A histidine in one of the target's loops sits where two helices and the tail of a 77-residue minibinder meet. The target is the photosynthetic reaction center cytochrome c subunit of an Acidobacteriota bacterium. All structures and binding outcomes here are computed, not measured.

Target sequence: MRLALVSGLALLLGCSGSAPPPRTAAASAEPANTPTSVAPDATPTAPRAALLQNPNQEFNDRVATAIADRIAGRENEPAEQVFRNIQSLKGTAAGRLVRIMNMGYSRALGVSCYHCHVSHDYSSDDKRQKRAAREMIAMNKTINDRLRSLQNLEGKPEEKFVNCTTCHRGQVDPNAGLQ

Starting binder: DDDDIFDDIRELFDFLIRIFRALSDKDAEDAIFEFARLIIRYLRKQDVSDDAIEAFEKQLDEELLEDGLVIDFGVPD

Co-folded model of the target and the binder:
């Protein structure tokens, strides 16, 4: 393994030229199943202010900005046409996918991008947490489908939803801090 | 401990970034990404904790983004 790394490095040291267009990794996420007329922001409020503060938010914002710059002009294309290995969020606009990853998923769990993504290989499925996130997205869709079918809740069925923040509240373990 | 290993690798990356930035070409930038990808994959195969690897990945990319180097976000070239 180290021999291959050294060989790659040696090849690069023999090259010269201008810095070309960057490589990027895809973020994969499905939007929460939102009712038609309800805003998707379900950020918890006080007394959960500390749980809403993701210590990785400044870093995640820098990453999201770099991705937005990389895909400039393609923000409205379907995500699977812009990023490699999109599974859960096919059909979502590429720019919206980036916002969902940053403001919906990573903030909901209180993590950096690299909790789920392999740095410098965002399309990789090697991290268990990325594969688990796809399972969580599918479960959340099922829960929201069931919520809309309930008959004895107050309000219109289409206005009922949960998202990642509902359970995780800024923490990876949704039971953290509970007795 | 895992912190010592990551400090050494970070020092190596700082050195390599300085060299590759002086060369100022696409192939040098691509090699930094390939090297980063291989090192992270190697570390994940070792008995290094997931939290330590996450912290290393974040710290590395903070440096690369600050230096204007691009990360492989899964967008085809």
């Amino acid at each position: 393994m180290r021999l291959a790394l050294v060989s790659g490095l040696a090849l690069l040291l023999g090259c010269s030229g201008s810095a070309p267009p960057p490589r990027t990794a895809a973020a994969s996420a499905e939007p929460a199943n939102t009712p038609t007329s309800v805003a998707p922001d379900a950020t918890p409020t006080a007394p959960r202010a500390a749980l809403l503060q993701n210590p990785n938010q400044e870093f995640n914002d820098r990453v999201a900005t770099a991705i937005a710059d990389r895909i400039a002009g393609r923000e409205n294309e379907p995500a699977e046409q812009v990023f490699r290995n999109i599974q859960s969020l096919k059909g979502t606009a590429a720019g919206r996918l980036v916002r969902i990853m940053n403001m919906g998923y990573s903030r909901a769990l209180g993590v950096s991008c690299y909790h789920c993504h392999v740095s410098h290989d965002y399309s990789s499925d090697d991290k268990r947490q990325k594969r688990a996130a796809r399972e969580m997205i599918a479960m959340n869709k099922t829960i929201n489908d069931r919520l809309r079918s309930l008959q004895n809740l107050e309000g219109k069925p289409e206005e009922k939803f949960v998202n990642c923040t509902t359970c995780h509240r800024g923490q990876v373990d949704p039971n953290a801090g509970l007795q | 401990d895992d912190d010592d290993i990551f400090d050494d690798i970070r020092e190596l990356f700082d050195f390599l970034i300085r060299i590759f930035r002086a060369l100022s070409d696409k192939d040098a930038e691509d090699a930094i990404f390939e090297f980063a990808r291989l090192i992270i994959r190697y570390l994940r195969k070792q008995d290094v904790s997931d939290d330590a690897i996450e912290a290393f990945e974040k710290q590395l990319d903070e440096e690369l983004l600050e230096d204007g180097l691009v990360i492989d976000f899964g967008v085809p070239d």

That histidine is His120. The binder's second and third helices flank its loop, while the tail reaches toward target Arg70 and Arg84. Each step edits the best design so far, and its edits are kept only if it does better.

Would Leu16Arg+Glu54Lys disrupt binding to the target? Yes, severely, the prediction suggests. Binder Leu16, in the first helix, has no steady contact, whereas Glu54, in the third, lies against target Tyr114 and hydrogen-bonds to His115. Lysine reverses that charge, but the variant cannot be placed reliably, and either edit could be responsible.

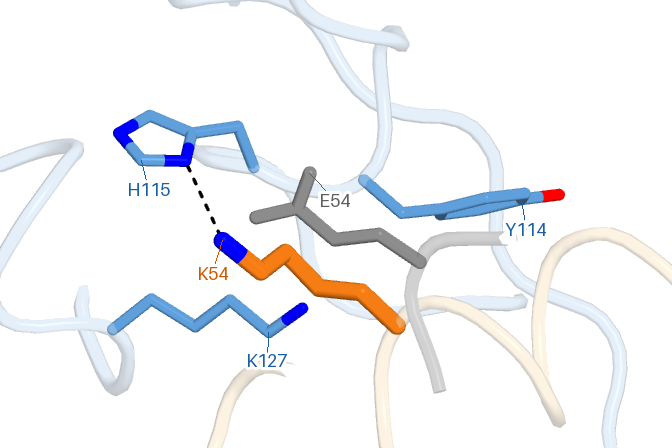
Glu54Lys near target Tyr114, His115 and Lys127, with the old side chain gray, the new one orange and target residues blue. Only one of the repeated predictions is pictured each time, with dashes for its possible hydrogen bonds; a bond that most other predictions lack is treated as absent in the text.

Could Arg44His give the binder a tighter hold? No, the predicted hold is looser. From the second helix, binder Arg44 rests on target Asp126 and Lys127 and hydrogen-bonds to the Asp126 backbone. Histidine is shorter and mostly neutral, so it may not reach that far, though no dependable complex emerges to confirm this.

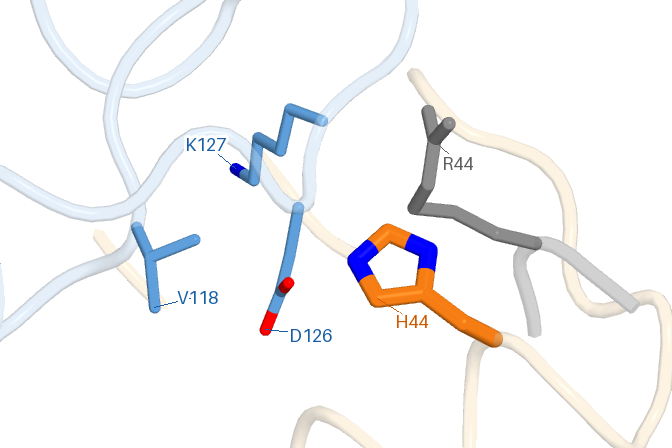
Arg44His with target Val118, Asp126 and Lys127.

Does the Pro76Lys variant bind less or more avidly than the best design so far? More avidly, as modelled, so the edit stays. In the binder's tail, proline touches target Arg84 and makes a backbone hydrogen bond to Arg70. With lysine the binder shifts, and this residue hydrogen-bonds to target Arg74 and the backbones of Glu80 and Val82 while lying along Val82, Phe83 and Arg84. Lysine has the backbone NH that proline lacks, plus a long polar side chain, and both plausibly help.

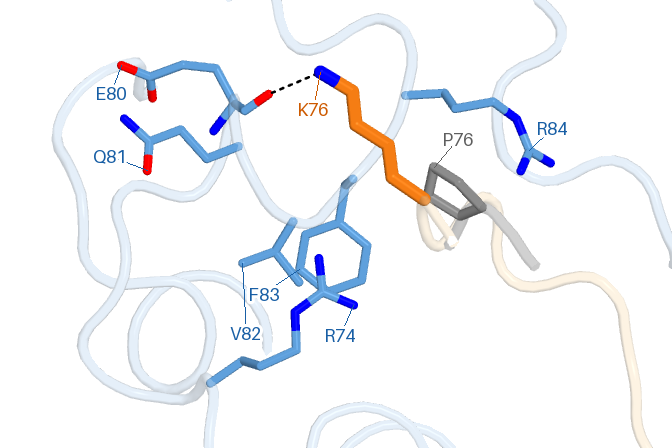
Pro76Lys with target Arg74 and Glu80 through Arg84.

Does Arg44Phe+Leu64Ala+Ile71Pro reduce affinity? Yes, predicted affinity decreases. Phenylalanine loses the binder's link to target Asp126, and alanine gives up a faint third-helix contact with target His120, which the new tail proline still touches. Binder Ala36 and Arg37 also leave His120 as the binder moves. The lost arginine is a reasonable suspect, but it is not isolated here.

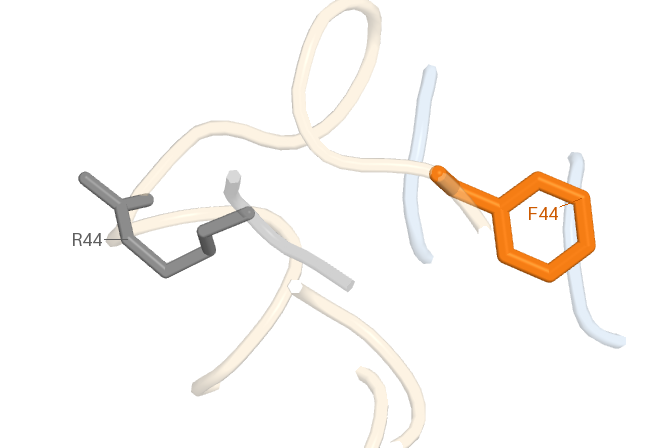
Arg44Phe, with the old binder laid onto the new pose.

Is Ala36Val+Arg41Tyr+Ile71Pro a stronger binder than the best design so far? Yes, it is predicted to be stronger, and all three edits carry forward. In the second helix, Val36 only grazes target Ser119 and His120, and tyrosine, like the arginine it replaces, finds no steady partner. Binder residue 71 trades target His120 for Tyr122, and binder Glu57 gains a hydrogen bond to target Ser119. Proline may stiffen the tail usefully, though the credit cannot be divided.

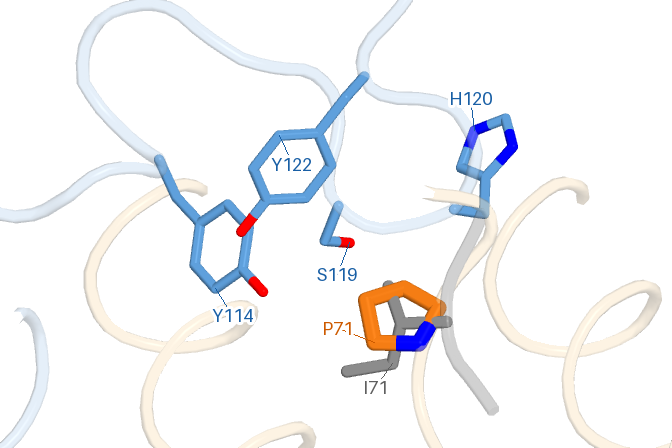
Ile71Pro with target Tyr114, Ser119, His120 and Tyr122, the old binder laid onto the new pose.

Can you tell whether Asp51Val+Glu54Gln improves affinity? Predicted affinity drops sharply. Both edits remove a negative charge from the binder's third helix. Position 51 has no steady contact either way, while Gln54 still touches target Tyr114 and His115 but loses the hydrogen bond to the histidine. Together with the lysine variant, this suggests that His115 prefers a carboxylate, although neither change at binder position 54 comes alone.

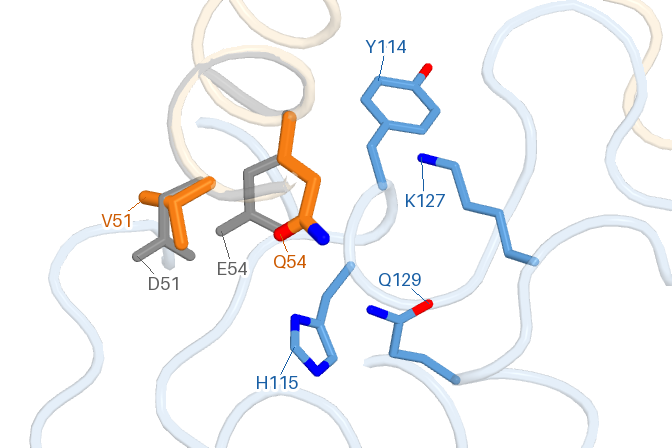
Asp51Val+Glu54Gln with target Tyr114, His115, Lys127 and Gln129, the old binder laid onto the new pose.

Would Ser24Lys disrupt binding? No, it enhances predicted binding and is kept. Neither residue, in the loop after the binder's first helix, touches the target steadily. The binder settles differently and its Pro71 leaves target Tyr122, so the contacts do not explain the gain.

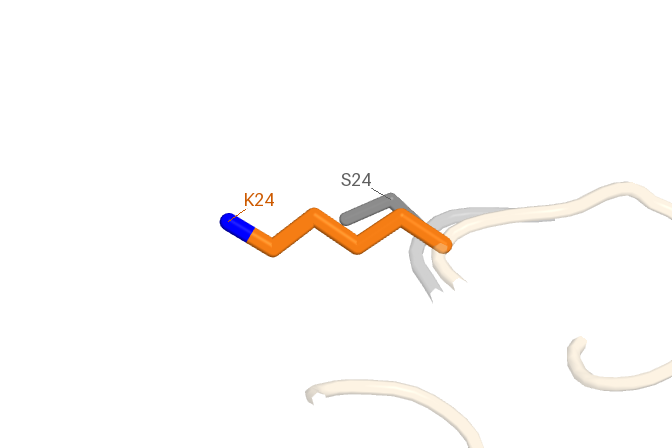
Ser24Lys, with no target residue close enough to draw.

Could Glu62Lys+Lys76Leu tighten the hold? No, the computed hold is far looser. On the binder's third helix, Lys62 still meets target Phe59 but loses the backbone hydrogen bond to target Arg62, whose positive charge it now shares. In the tail, leucine keeps most of lysine's contacts and adds target Gln81, but its hydrocarbon side chain cannot bond to the Glu80 backbone. Either loss could matter.

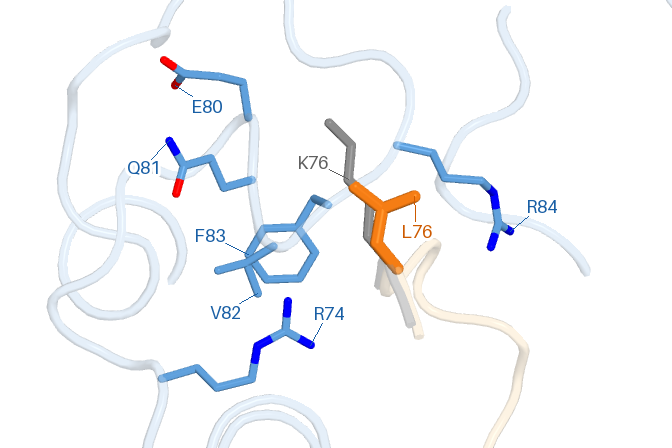
Lys76Leu with target Arg74 and Glu80 through Arg84, the old binder laid onto the new pose.

Does Lys58Asn+Phe73Met bind less or more avidly? Much less avidly, by prediction. Binder Lys58, in the third helix, hydrogen-bonds to target Asn56 and leans on Phe59. The tail's Phe73 nestles among target Ala66, Ile67, Arg70 and Tyr122. Asparagine is shorter than lysine and methionine lacks a flat ring, so both sites may fit poorly, but the modelled complex is too uncertain to say.

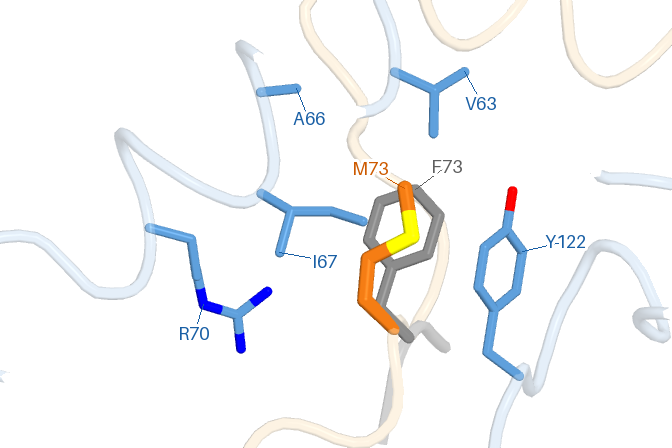
Phe73Met with target Val63, Ala66, Ile67, Arg70 and Tyr122.

Does Leu38Lys+Ile39Ala reduce affinity? No, predicted affinity increases, and the pair is retained. Neither second-helix position contacts the target steadily, before or after. However, the binder shifts: its Phe33 returns to target His120, and its Tyr41 gains contact with target Val118 and a hydrogen bond to Asp121. Replacing two bulky hydrophobic residues may reseat the helix, outweighing the hydrogen bonds lost to target Tyr122 and Gln129.

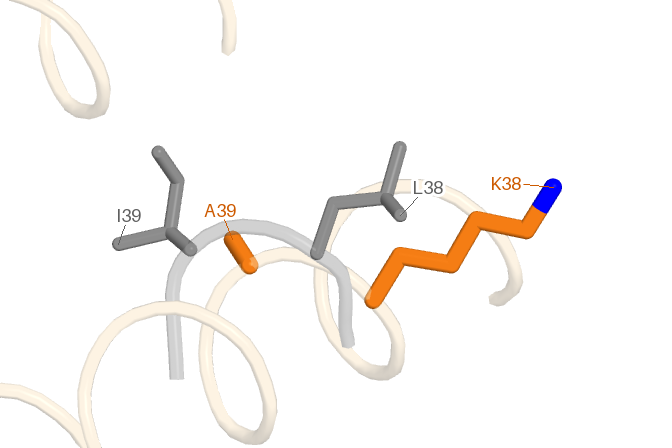
Leu38Lys+Ile39Ala, with no target residue close enough to draw.

Is Phe33Tyr+Tyr41Pro+Leu65Gln a stronger binder? No, it is expected to be far weaker. Binder residue 33 loses target His120. Pro41 forfeits tyrosine's packing on target Val118, Asp121 and Asp126 and its hydrogen bonds to Asp121 and Ser124, while third-helix Gln65, like the leucine before it, only brushes the target. Proline may also distort the second helix, where binder Arg44 loses its bonds to target Asp126.

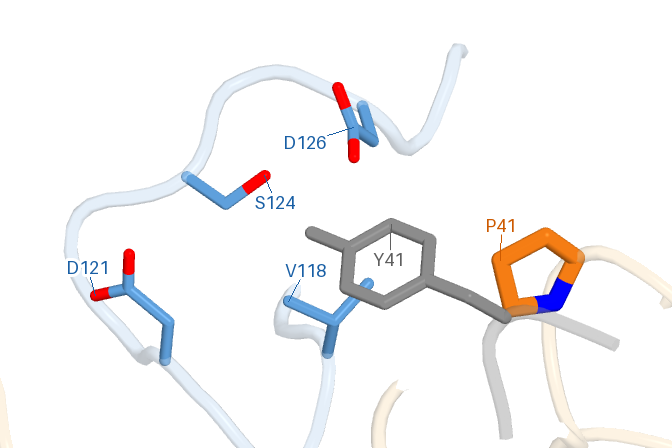
Tyr41Pro with target Val118, Asp121, Ser124 and Asp126.

Would you say that Leu23Ile+Lys26Glu+Ala55Glu improves affinity? Modelled affinity drops. These positions, one in each binder helix, have no steady target contact in either form. Elsewhere, binder Glu66 loses its salt bridge to target Arg62, which may contribute, but any effect of the edits appears indirect.

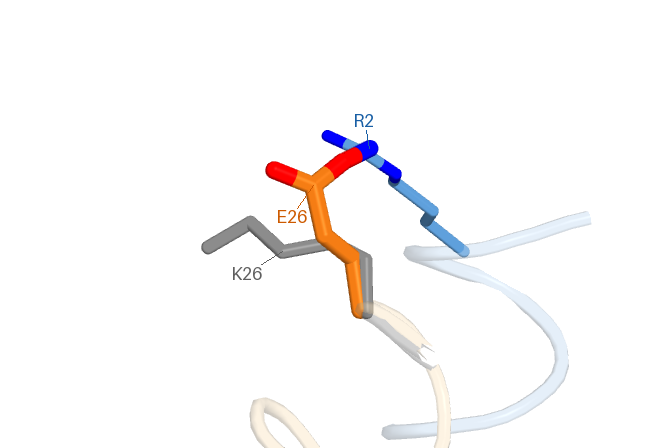
Lys26Glu with target Arg2, the old binder laid onto the new pose.

Would Tyr42Glu disrupt binding? Yes, predicted binding suffers greatly. This second-helix tyrosine has no steady target contact, and glutamate merely skims target Leu5. Yet the binder moves, its Val36 leaves target His120, and its Tyr41 loses contact with target Val118 and the hydrogen bond to Asp121. The ring probably helps position the helix in a way that a smaller, charged side chain cannot.

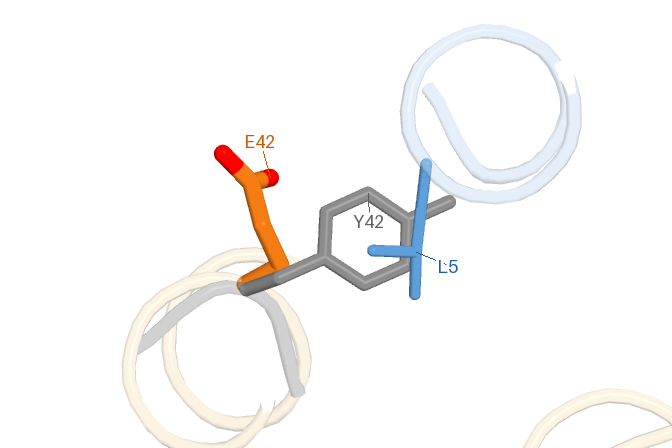
Tyr42Glu with target Leu5, the old binder laid onto the new pose.

Could Asp8Leu+Arg44Phe tighten the hold? No, the predicted hold is much looser. Position 8, in the binder's first helix, stays out of contact. Phenylalanine sacrifices Arg44's salt bridge and hydrogen bond with target Asp126, and binder Phe33 and Val36 slip off target His120. Every variant lacking this arginine fares worse, suggesting that Asp126 needs a long, positive partner even with Lys127 beside it.

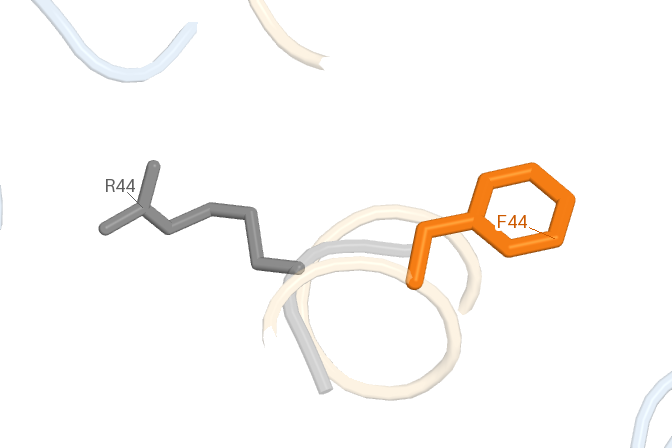
Arg44Phe, with the old binder laid onto the new pose.

Does Ile5Asp+Ile9Val bind less or more avidly? Less avidly, the prediction says. Neither first-helix position meets the target steadily, and the interface changes little, though binder Tyr41 stops packing on target Asp121. The contacts offer no clear explanation; replacing isoleucines with charged or smaller residues might loosen the binder's own core.

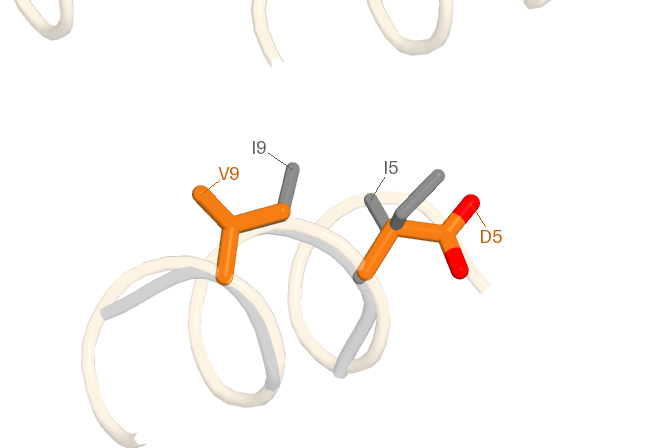
Ile5Asp+Ile9Val, with the old binder laid onto the new pose.

The best design overall carries Ser24Lys+Ala36Val+Leu38Lys+Ile39Ala+Arg41Tyr+Ile71Pro+Pro76Lys. It is predicted to bind far better than the start, with a confidently modelled interface.

Final binder: DDDDIFDDIRELFDFLIRIFRALKDKDAEDAIFEFVRKAIYYLRKQDVSDDAIEAFEKQLDEELLEDGLVPDFGVKD

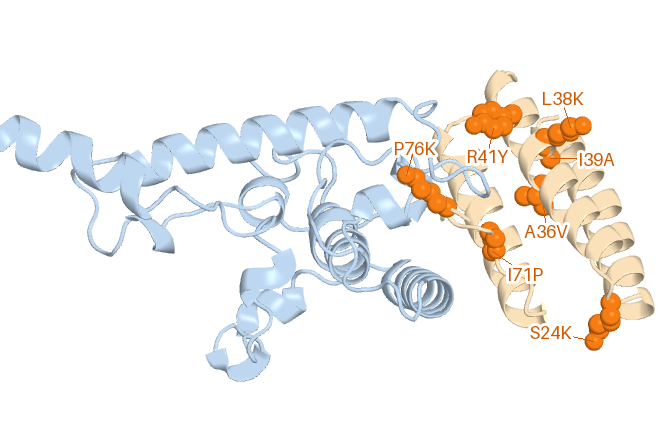
The final complex, with the target pale blue, the binder pale orange and side chains that differ from the start as orange spheres.

The predictions favor a binder that surrounds target His120 with nonpolar side chains, here Phe33, Val36 and Pro71, and hydrogen-bonds to it through Asp61. On the second helix, they favor tyrosine at 41 for target Val118, Asp121 and Ser124, and arginine at 44 for target Asp126. The third helix offers acids at 54, 57 and 66 to target His115, Lys127 and Arg62, with lysine at 58 reaching target Asn56. In the tail, the favored arrangement has an acid at 72 for target Arg84, phenylalanine at 73 against target Ile67 and Tyr122, and lysine at 76 beside target Glu80, with backbone hydrogen bonds to target Val82 and Arg84.

The predictions argue against replacing binder Arg44 or putting an acid in place of Tyr42, even though that tyrosine has no steady target contact. Less certainly, because these edits come in combinations, they discourage removing the acids at binder positions 54 and 62, placing proline in the second helix, or giving up Phe73 or Lys76.